# Fitting a nanobody to a bacterial response regulatory domain

A binder at this site had to meet several kinds of chemistry at once: a helical face mixing nonpolar side chains with a glutamate, a loop with exposed backbone carbonyls, and a strand with an aspartate nearby. The target was a bacterial response regulatory domain-containing protein, and the binder was a nanobody. All structures and outcomes described here were predicted by computation, and none was measured.

Target sequence: MSDTSSIRILTVDDHKMFREGLAMVLATQPDMDLVAQATNGREAIQQFRQHRPDITLMDLQMPEMNGLQAMVAIRKEFPDAKIIILTTYESDVGDALKLGARAYLLKTQLDKELLGTIRAVQAGPGS

Starting nanobody: QVQLVESGGGLVQAGGSLRLSCAASGYTDSIAYMGWFRQAPGKEREGVAAMSVNIDLTLYADSVKGRFTISRDKGKNTVYLQMDSLKPEDTATYYCAATVKGPDGTYYRQWGQGTQVTVSS

Folding the sequences together gives this model.
């Protein structure tokens, strides 16, 4: 068995139990590897630079630097970054997509939509 | 630096039980999550069960819920998969896997060598 085609994933969320849930879902997928976790937007930028993930799962609402601010900062440095925004509220969708998110998911939809969205974003060129 | 060794596989009749073990060695304090996967001939590897090392959280594939139980012995750095009510479609090579946090903060997946489970009808 070769592990040369795994999707490398950074997760960003300030809630520990949500980060643990994401990590567990990824841990059951043979083609997905968690490579780093971040707990805020500034840490997300730092972890992205270090690990250069294929996909970043980014919580929108975080203290200090929210997920949109972090995404904008990452994409300025890495224009091809593939970022999926996760949020509780549908009202945030428009700004996330305009600012360059590859996808937007409500946290209530993750059990059905997350894995397929990760694979679709990885396969597609975006925009 | 983390090594995983599976054991406990074998031949069993449908309806029977087996318990797989995965012994971890090396830098085991760095293991964050552990899980079991399986791969039948001609099929893709699939996740079966996973658990967090640090909190009480487990996850199971729908096909094994209620029949399989993942558990851990903290003192021995060993993860188990109790497999009850086995069916012929459970026949596969079973792999232990760990998500490990390396010294530089990078997580990576470490795999075991696999152990064969064959369920006869």
């Amino acid at each position: 068995m070769s592990d040369t085609s795994s999707i490398r994933i950074l997760t960003v969320d300030d809630h520990k139990m949500f980060r643990e849930g994401l990590a567990m879902v990824l841990a059951t997928q043979p083609d997905m590897d968690l490579v780093a976790q971040a707990t805020n937007g500034r840490e997300a930028i730092q972890q992205f630079r270090q690990h250069r993930p294929d996909i970043t799962l980014m919580d929108l609402q975080m203290p200090e630097m929210n997920g949109l601010q972090a995404m904008v900062a990452i994409r300025k440095e890495f224009p091809d970054a593939k970022i999926i925004i996760l949020t509780t509220y549908e009202s945030d969708v428009g700004d996330a997509l305009k600012l360059g998110a590859r996808a937007y998911l409500l946290k209530t939809q993750l059990d059905k939509e997350l894995l397929g969205t990760i694979r679709a974003v990885q396969a597609g060129p975006g925009s | 630096q983390v090594q995983l060794v599976e054991s406990g596989g074998g031949l069993v009749q449908a309806g029977g039980s087996l318990r797989l073990s995965c012994a971890a060695s090396g830098y085991t304090d760095s293991i964050a999550y552990m899980g079991w996967f399986r791969q039948a001939p001609g099929k893709e590897r699939e996740g079966v069960a996973a658990m967090s090392v640090n909190i009480d959280l487990t996850l199971y594939a729908d096909s094994v819920k209620g029949r399989f139980t993942i558990s851990r012995d903290k003192g021995k750095n060993t993860v188990y998969l109790q497999m009850d009510s086995l069916k012929p479609e459970d026949t596969a090579t079973y792999y232990c896997a760990a998500t490990v946090k390396g010294p530089d903060g990078t997580y990576y997946r470490q795999w075991g060598q696999g152990t064969q489970v064959t369920v006869s009808s």

Residues are numbered sequentially along each chain, without an antibody numbering scheme. Mutations always refer to the binder, and each mutant was built on and compared with the baseline, the best design up to that point.

## 1. K101R+T106S+Y107F

In the binder's CDR3, K101 made no lasting contact, and T106 hydrogen-bonded to target H51. Y107 lay along target L34 to Q37, pairing backbones with V35 and hydrogen-bonding to Q37. The mutations left predicted binding about the same, and the baseline stood. R101 remained free and S106 only grazed the target, while F107 kept the packing and backbone pairing. The lost side-chain hydrogen bonds therefore seemed dispensable.

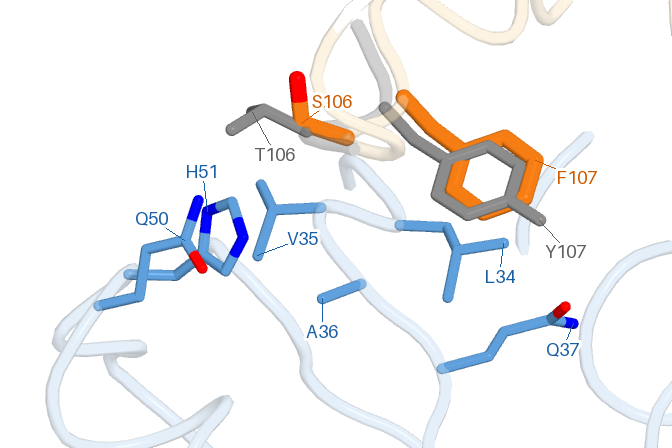
Y107F and T106S beside target L34 to Q37, Q50 and H51, with old side chains gray, new ones orange and target residues blue. Only one of the repeated predictions is pictured each time, with dashes for its possible hydrogen bonds; a bond that most other predictions lack is treated as absent in the text.

## 2. T58Y+Y107D

Binder T58, in CDR2, brushed target M24, while Y107 covered the strand. Relative to the baseline, predicted binding deteriorated sharply, and no reliable complex emerged. Aspartate probably supplied too little nonpolar surface for target L34 and V35, although the larger residue at 58 may have contributed.

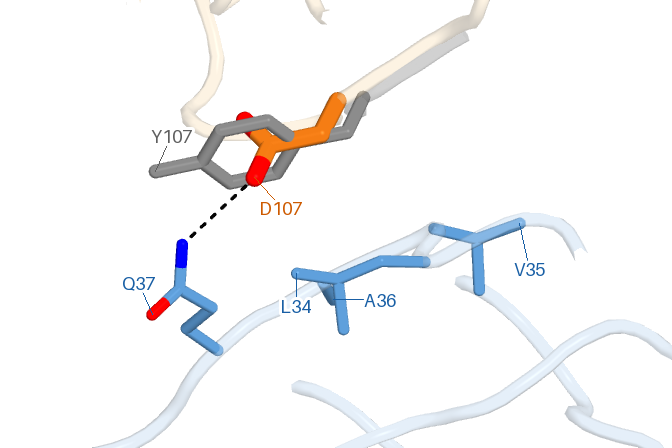
Y107D beside target L34, V35, A36 and Q37.

## 3. Y107D+R109L

Near Y107 in CDR3, binder R109 hydrogen-bonded to the backbone of target L26, Q29 and M32 and formed a salt bridge with target D33. Predicted recognition was far poorer in this mutant, which could not be placed with confidence. Leucine can supply neither those bonds nor the charge, but its effect could not be separated from that of D107.

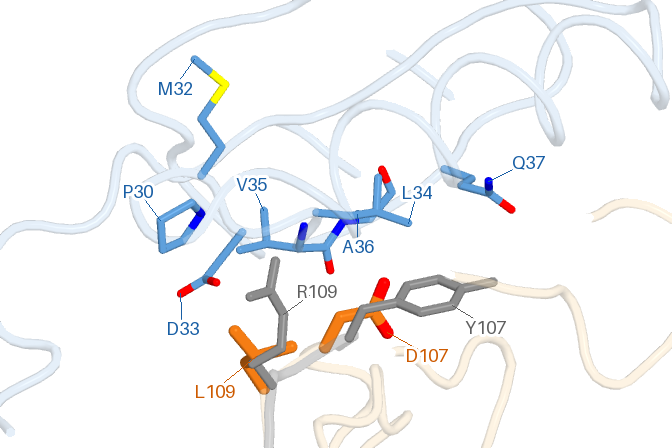
Y107D and R109L, overlaid on the baseline pose, near target P30 and M32 to Q37.

## 4. Y33F+L57M+Y107I

Binder Y33, in CDR1, hydrogen-bonded to target E20 and rested against E20, A23 and M24. L57, in CDR2, touched target E20 and M24, and Y107 lined the strand. These mutations greatly weakened the modelled interaction. I107 kept the strand packing and pairing, and M57 touched target G21 and M24. F33 kept its packing, but both it and binder S52 lost their hydrogen bonds to E20. A carboxylate left covered without partners was one possible cause.

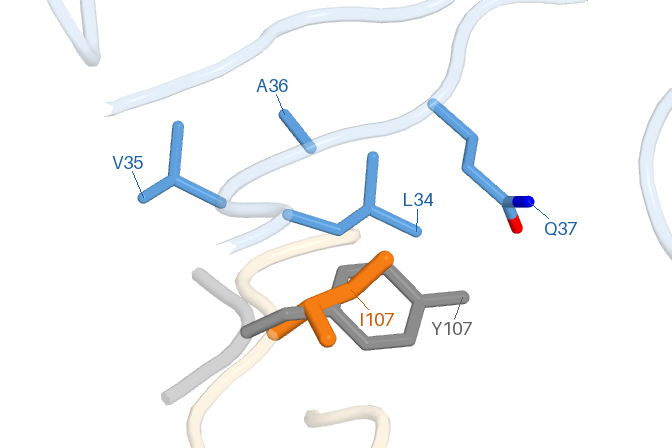
Y107I beside target L34, V35, A36 and Q37.

## 5. T58I+Y107M

Binder T58 lay at the edge of target M24, and Y107 lay against the strand. The pair was predicted to be roughly affinity-neutral and was not retained. I58 stayed peripheral, and M107 preserved the packing and backbone pairing, although binder R109 lost its salt bridge to target D33. An aromatic ring at 107 was apparently not essential.

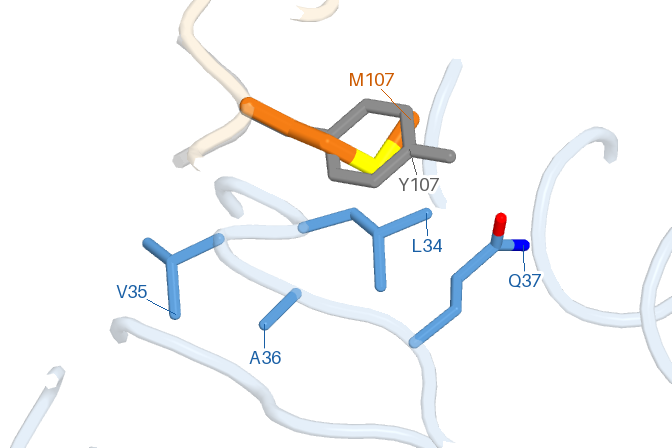
Y107M beside target L34, V35, A36 and Q37.

## 6. Y33K+M51V+Y107W

Binder Y33 bonded to target E20, M51 in CDR2 skimmed target M24, and Y107 covered the strand. The mutations weakened predicted binding severely, leaving no dependable pose. Lysine might in principle pair with E20, but it would also bring charge near target A23 and M24. Tryptophan may also have been too bulky for the strand.

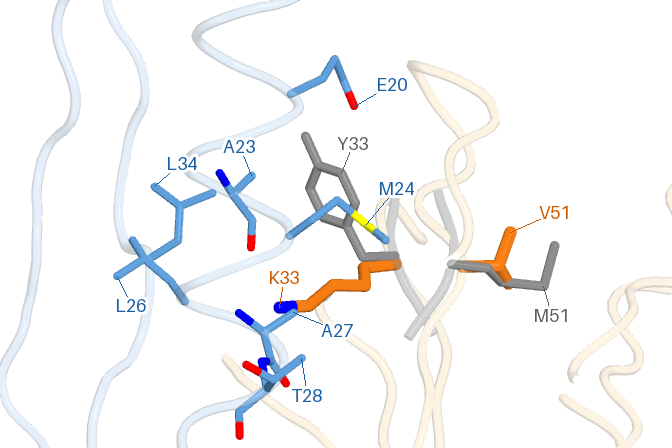
Y33K and M51V, overlaid on the baseline pose, near target E20, A23, M24, L26, A27, T28 and L34.

## 7. I55V+L59P+R109P

In the binder's CDR2, I55 touched target M17 and E20, and L59 touched target M24, V25 and T28. R109 held the target loop. Computed binding fell far below the baseline, with no trustworthy placement. Proline lacks an amide hydrogen and restricts the backbone, so either proline could have distorted the binder, and P109 also removed the arginine's bonding groups.

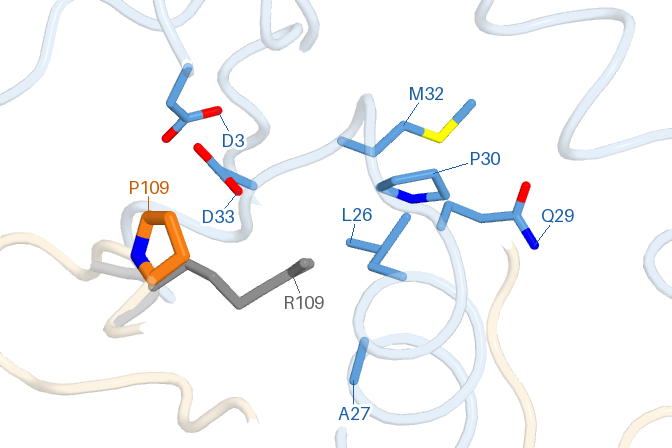
R109P, overlaid on the baseline pose, near target D3, L26, A27, Q29, P30, M32 and D33.

## 8. S52D+T106R

Binder S52, in CDR2, hydrogen-bonded to target E20, and T106 did so to target H51. Predicted recognition was much poorer, and the binding mode was uncertain. Aspartate next to E20 would be expected to repel it, while arginine may have fitted poorly in the space threonine had occupied.

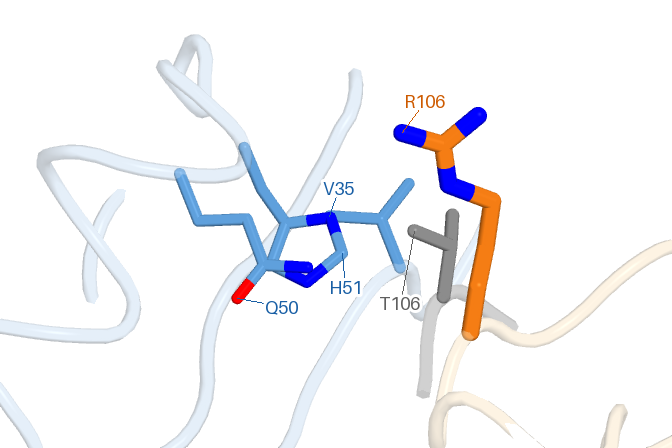
T106R near target V35, Q50 and H51.

## 9. M51Y+T106G+Y107R

Binder M51 grazed target M24, T106 bonded to target H51, and Y107 followed the strand. Together the mutations greatly weakened the predicted interaction. Y51 and G106 made only marginal contact. R107 kept the bonds to target V35 and Q37 but lost A36. Elsewhere, binder S52 gained packing against target M24, Y33 and L57 lost theirs against E20, and R109 lost its bond to L26. These scattered changes suggested a shifted fit.

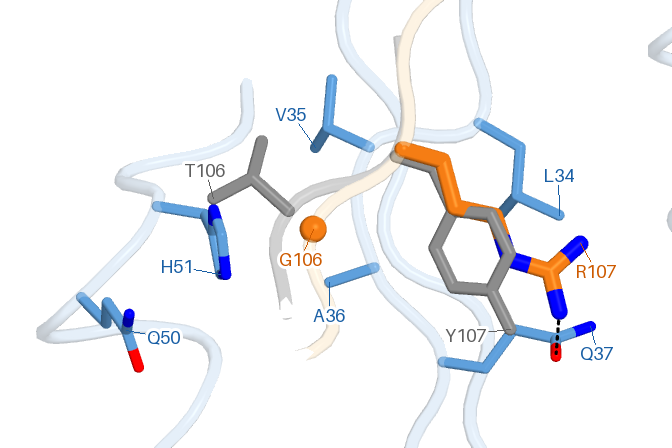
Y107R and T106G near target L34 to Q37, Q50 and H51.

## 10. A50W+M51F

Binder A50, in CDR2, lightly touched target M24, A27 and T28, and M51 brushed M24. The pair was predicted to be strongly affinity-reducing. F51 stayed marginal, whereas W50 pressed against M24 and T28 and hydrogen-bonded to the A27 backbone. Binder Y33 gained target A27 but lost packing with E20, S52 lost its E20 bond, and I55 lost target M17. The indole may have gained its contacts by displacing its neighbors.

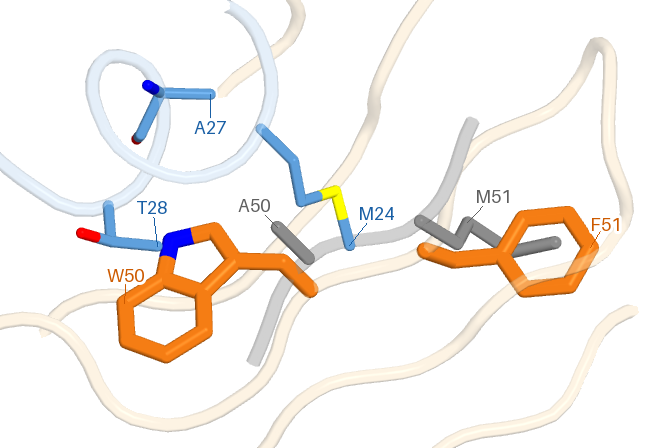
A50W and M51F near target M24, A27 and T28.

## 11. I55R+T99N+D104S+Y107G

Binder I55 touched target M17 and E20. In CDR3, T99 grazed target A27, D104 made a backbone hydrogen bond to target Q50, and Y107 covered the strand. The mutations weakened predicted binding drastically, and no reliable pose remained. Glycine removed the side chain at 107 and arginine put charge beside M17, so several causes were plausible.

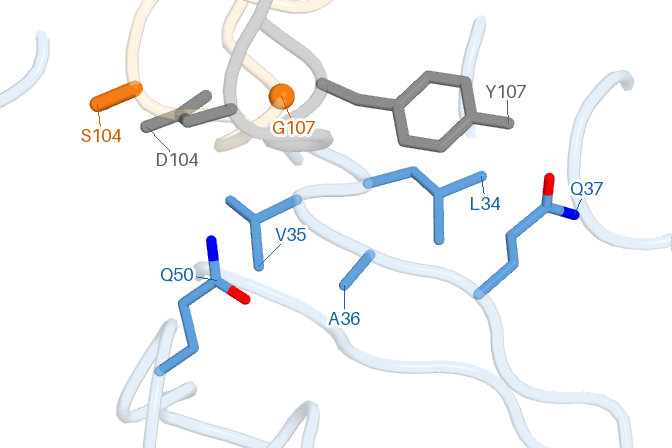
Y107G and D104S near target L34 to Q37 and Q50.

## 12. D56P+L59W+Y107F

Binder D56, in CDR2, had no persistent contact. L59 touched target M24, V25 and T28, and Y107 lined the strand. Predicted binding improved, and this mutant became the baseline.

P56 stayed clear of the target, W59 rested on T28, and F107 kept the strand packing and pairing. Binder Y33 gained target A27, Y33 and L57 lost packing with E20, and S52 lost its E20 bond. The contacts did not readily explain the gain. Proline may have stiffened CDR2, but no mutation was isolated.

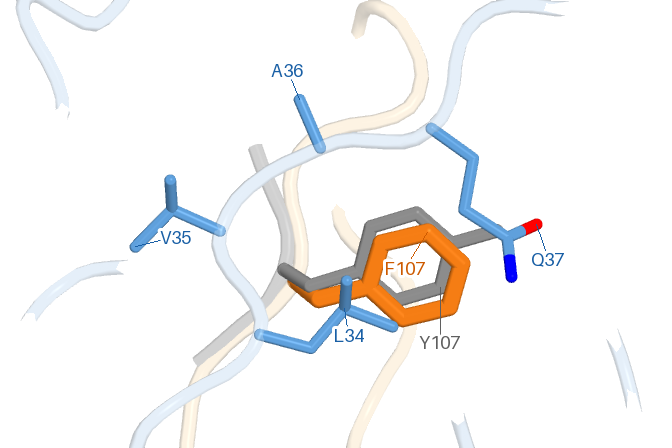
Y107F beside target L34, V35, A36 and Q37.

## 13. S30G+T106S

Binder S30, in CDR1, made no lasting contact, while T106 bonded to and lay against target H51. Predicted recognition was better than in the baseline, and both mutations were carried forward. G30 made no steady contact, S106 merely brushed target V35 and H51, and binder W111 lost a contact with target M1. No new contact explained the gain, but the H51 bond again appeared unnecessary.

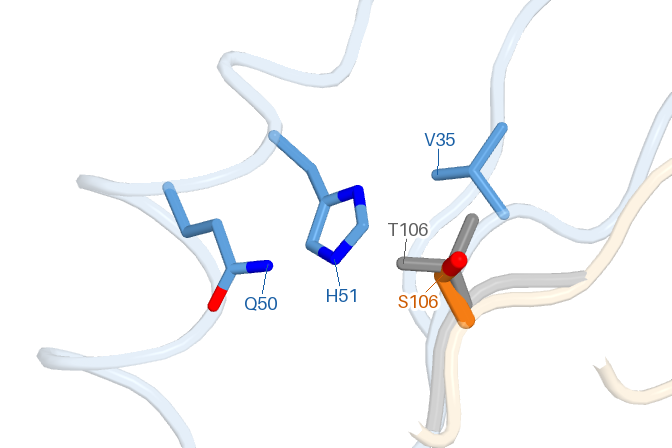
T106S near target V35, Q50 and H51.

## 14. Y33T+I55V

Binder Y33 now bonded to target E20 and lay against A23, M24 and A27, while I55 touched target M17 and E20. The mutations left the modelled interaction essentially unchanged and were not kept. Both smaller residues preserved the packing. T33 did not bond to E20, but binder N54 moved against it and did, and W59 gained target M24. This replacement partner may explain why Y33T was tolerated when the mutant containing Y33F in section 4 was not.

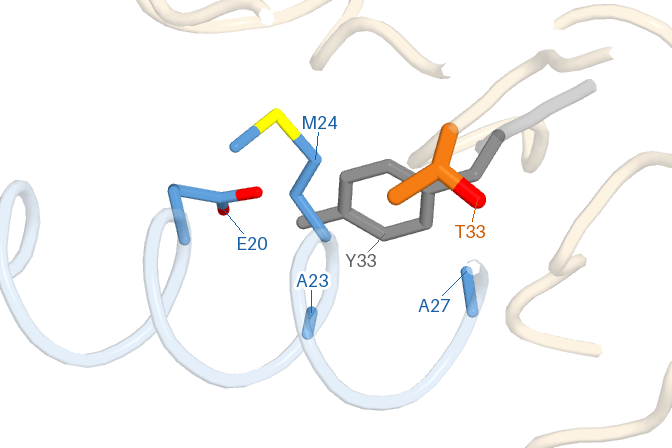
Y33T near target E20, A23, M24 and A27.

## 15. Y33F+A50R+I55V+Y108N

Binder Y33 bonded to target E20, A50 now sat against M24, and I55 touched M17 and E20. Y108, in CDR3, skimmed target L34. The set was predicted to reduce affinity greatly and gave no credible complex. Because I55V had just been tolerated, likelier causes were the missing hydroxyl at 33 and the bulky, charged residue at 50, though Y108N could not be excluded.

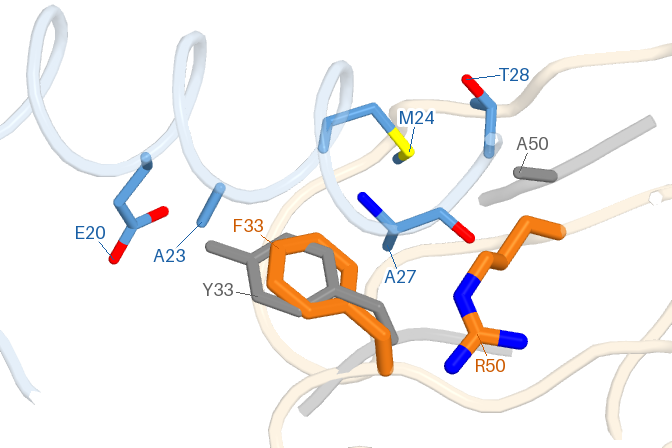
Y33F and A50R near target E20, A23, M24, A27 and T28.

## 16. A32S+M34V+G102Y+Y108I

Binder A32 and M34 in CDR1 and G102 in CDR3 had no steady contacts, and Y108 only grazed target L34. The mutations strengthened predicted binding, and all four entered the baseline. None of the new residues touched the target consistently. Any benefit was presumably indirect, perhaps through loop shape or packing within the nanobody.

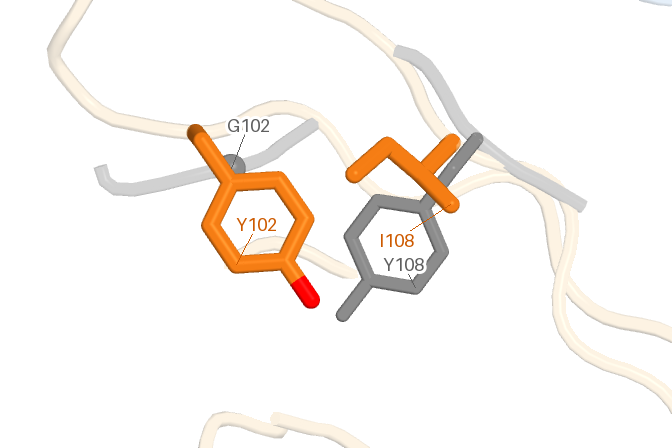
Y108I and G102Y, with no target residue near enough to be drawn.

## 17. S52R+D104N+S106N+F107M

In this baseline, binder S52 lightly touched target E20 and M24, D104 brushed Q50, and S106 brushed V35 and H51. F107 lined the strand. Predicted binding declined, and the baseline stood. R52 formed a salt bridge with E20, N106 bonded to Q50 and H51, and M107 kept the strand contacts. However, N104 lost touch with the target, and binder I55 lost E20. The new polar bonds may not have repaid the cost of displacing water.

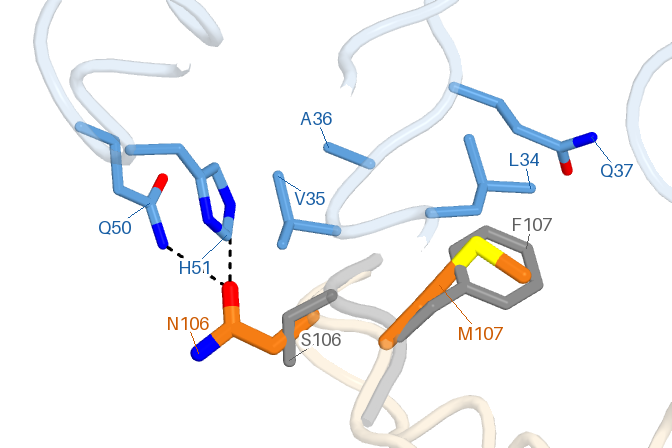
F107M and S106N near target L34 to Q37, Q50 and H51.

## 18. Y33W+F107L+R109S

Binder Y33 bonded to target E20, F107 covered the strand, and R109 engaged the loop backbone and target D33. Predicted recognition was far poorer, with no well-defined pose. Serine was probably too short to replace the arginine's bonds, and tryptophan may have crowded the helix. The role of L107 remained unresolved.

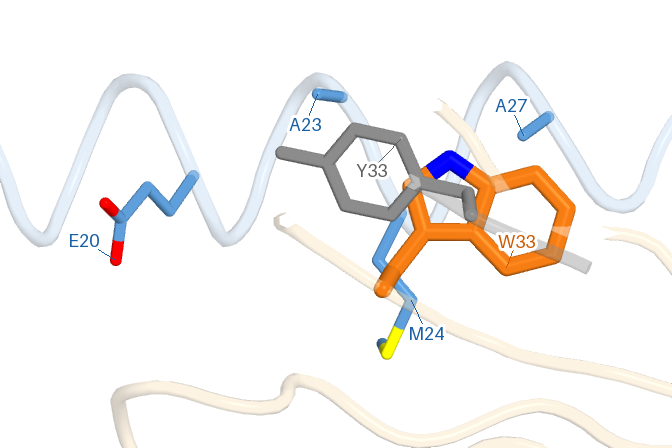
Y33W near target E20, A23, M24 and A27.

## The resulting design

The best design was mutant 16, which carried S30G+A32S+M34V+D56P+L59W+G102Y+T106S+Y107F+Y108I. It was predicted to bind far better than the starting nanobody, with a confidently modelled interface.

Final nanobody: QVQLVESGGGLVQAGGSLRLSCAASGYTDGISYVGWFRQAPGKEREGVAAMSVNIPLTWYADSVKGRFTISRDKGKNTVYLQMDSLKPEDTATYYCAATVKYPDGSFIRQWGQGTQVTVSS

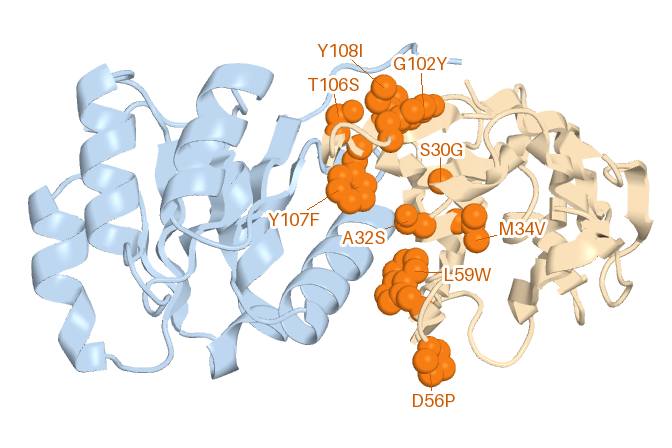
The whole final complex, with the target pale blue, the binder pale orange and side chains that differ from the start as orange spheres.

## What this target wants from a binder

Along target L34 to Q37, the predictions favored backbone pairing with V35 and a sizeable nonpolar side chain at binder 107. Phenylalanine served in the best design, and tyrosine and methionine were workable. At the target loop and D33, they favored arginine at binder 109: every mutant replacing it fared far worse, though always with other mutations present.

On the helix, they favored a hydrogen-bond donor for target E20, supplied by binder Y33, with nonpolar cover from Y33, I55, L57 and W59 across target M17 to T28. The binder's framework residues F37, R45 and W111, never mutated, completed the interface around target P30.

The predictions argued against charge or glycine at binder 107, bulk at 50, aspartate at 52, and leaving target E20 without a partner, although each inference rested on combined mutations. Extra bonds to target Q50 and H51 brought no evident benefit. The favored designs preserved the main contacts while changing residues around them, often ones that scarcely touched the target.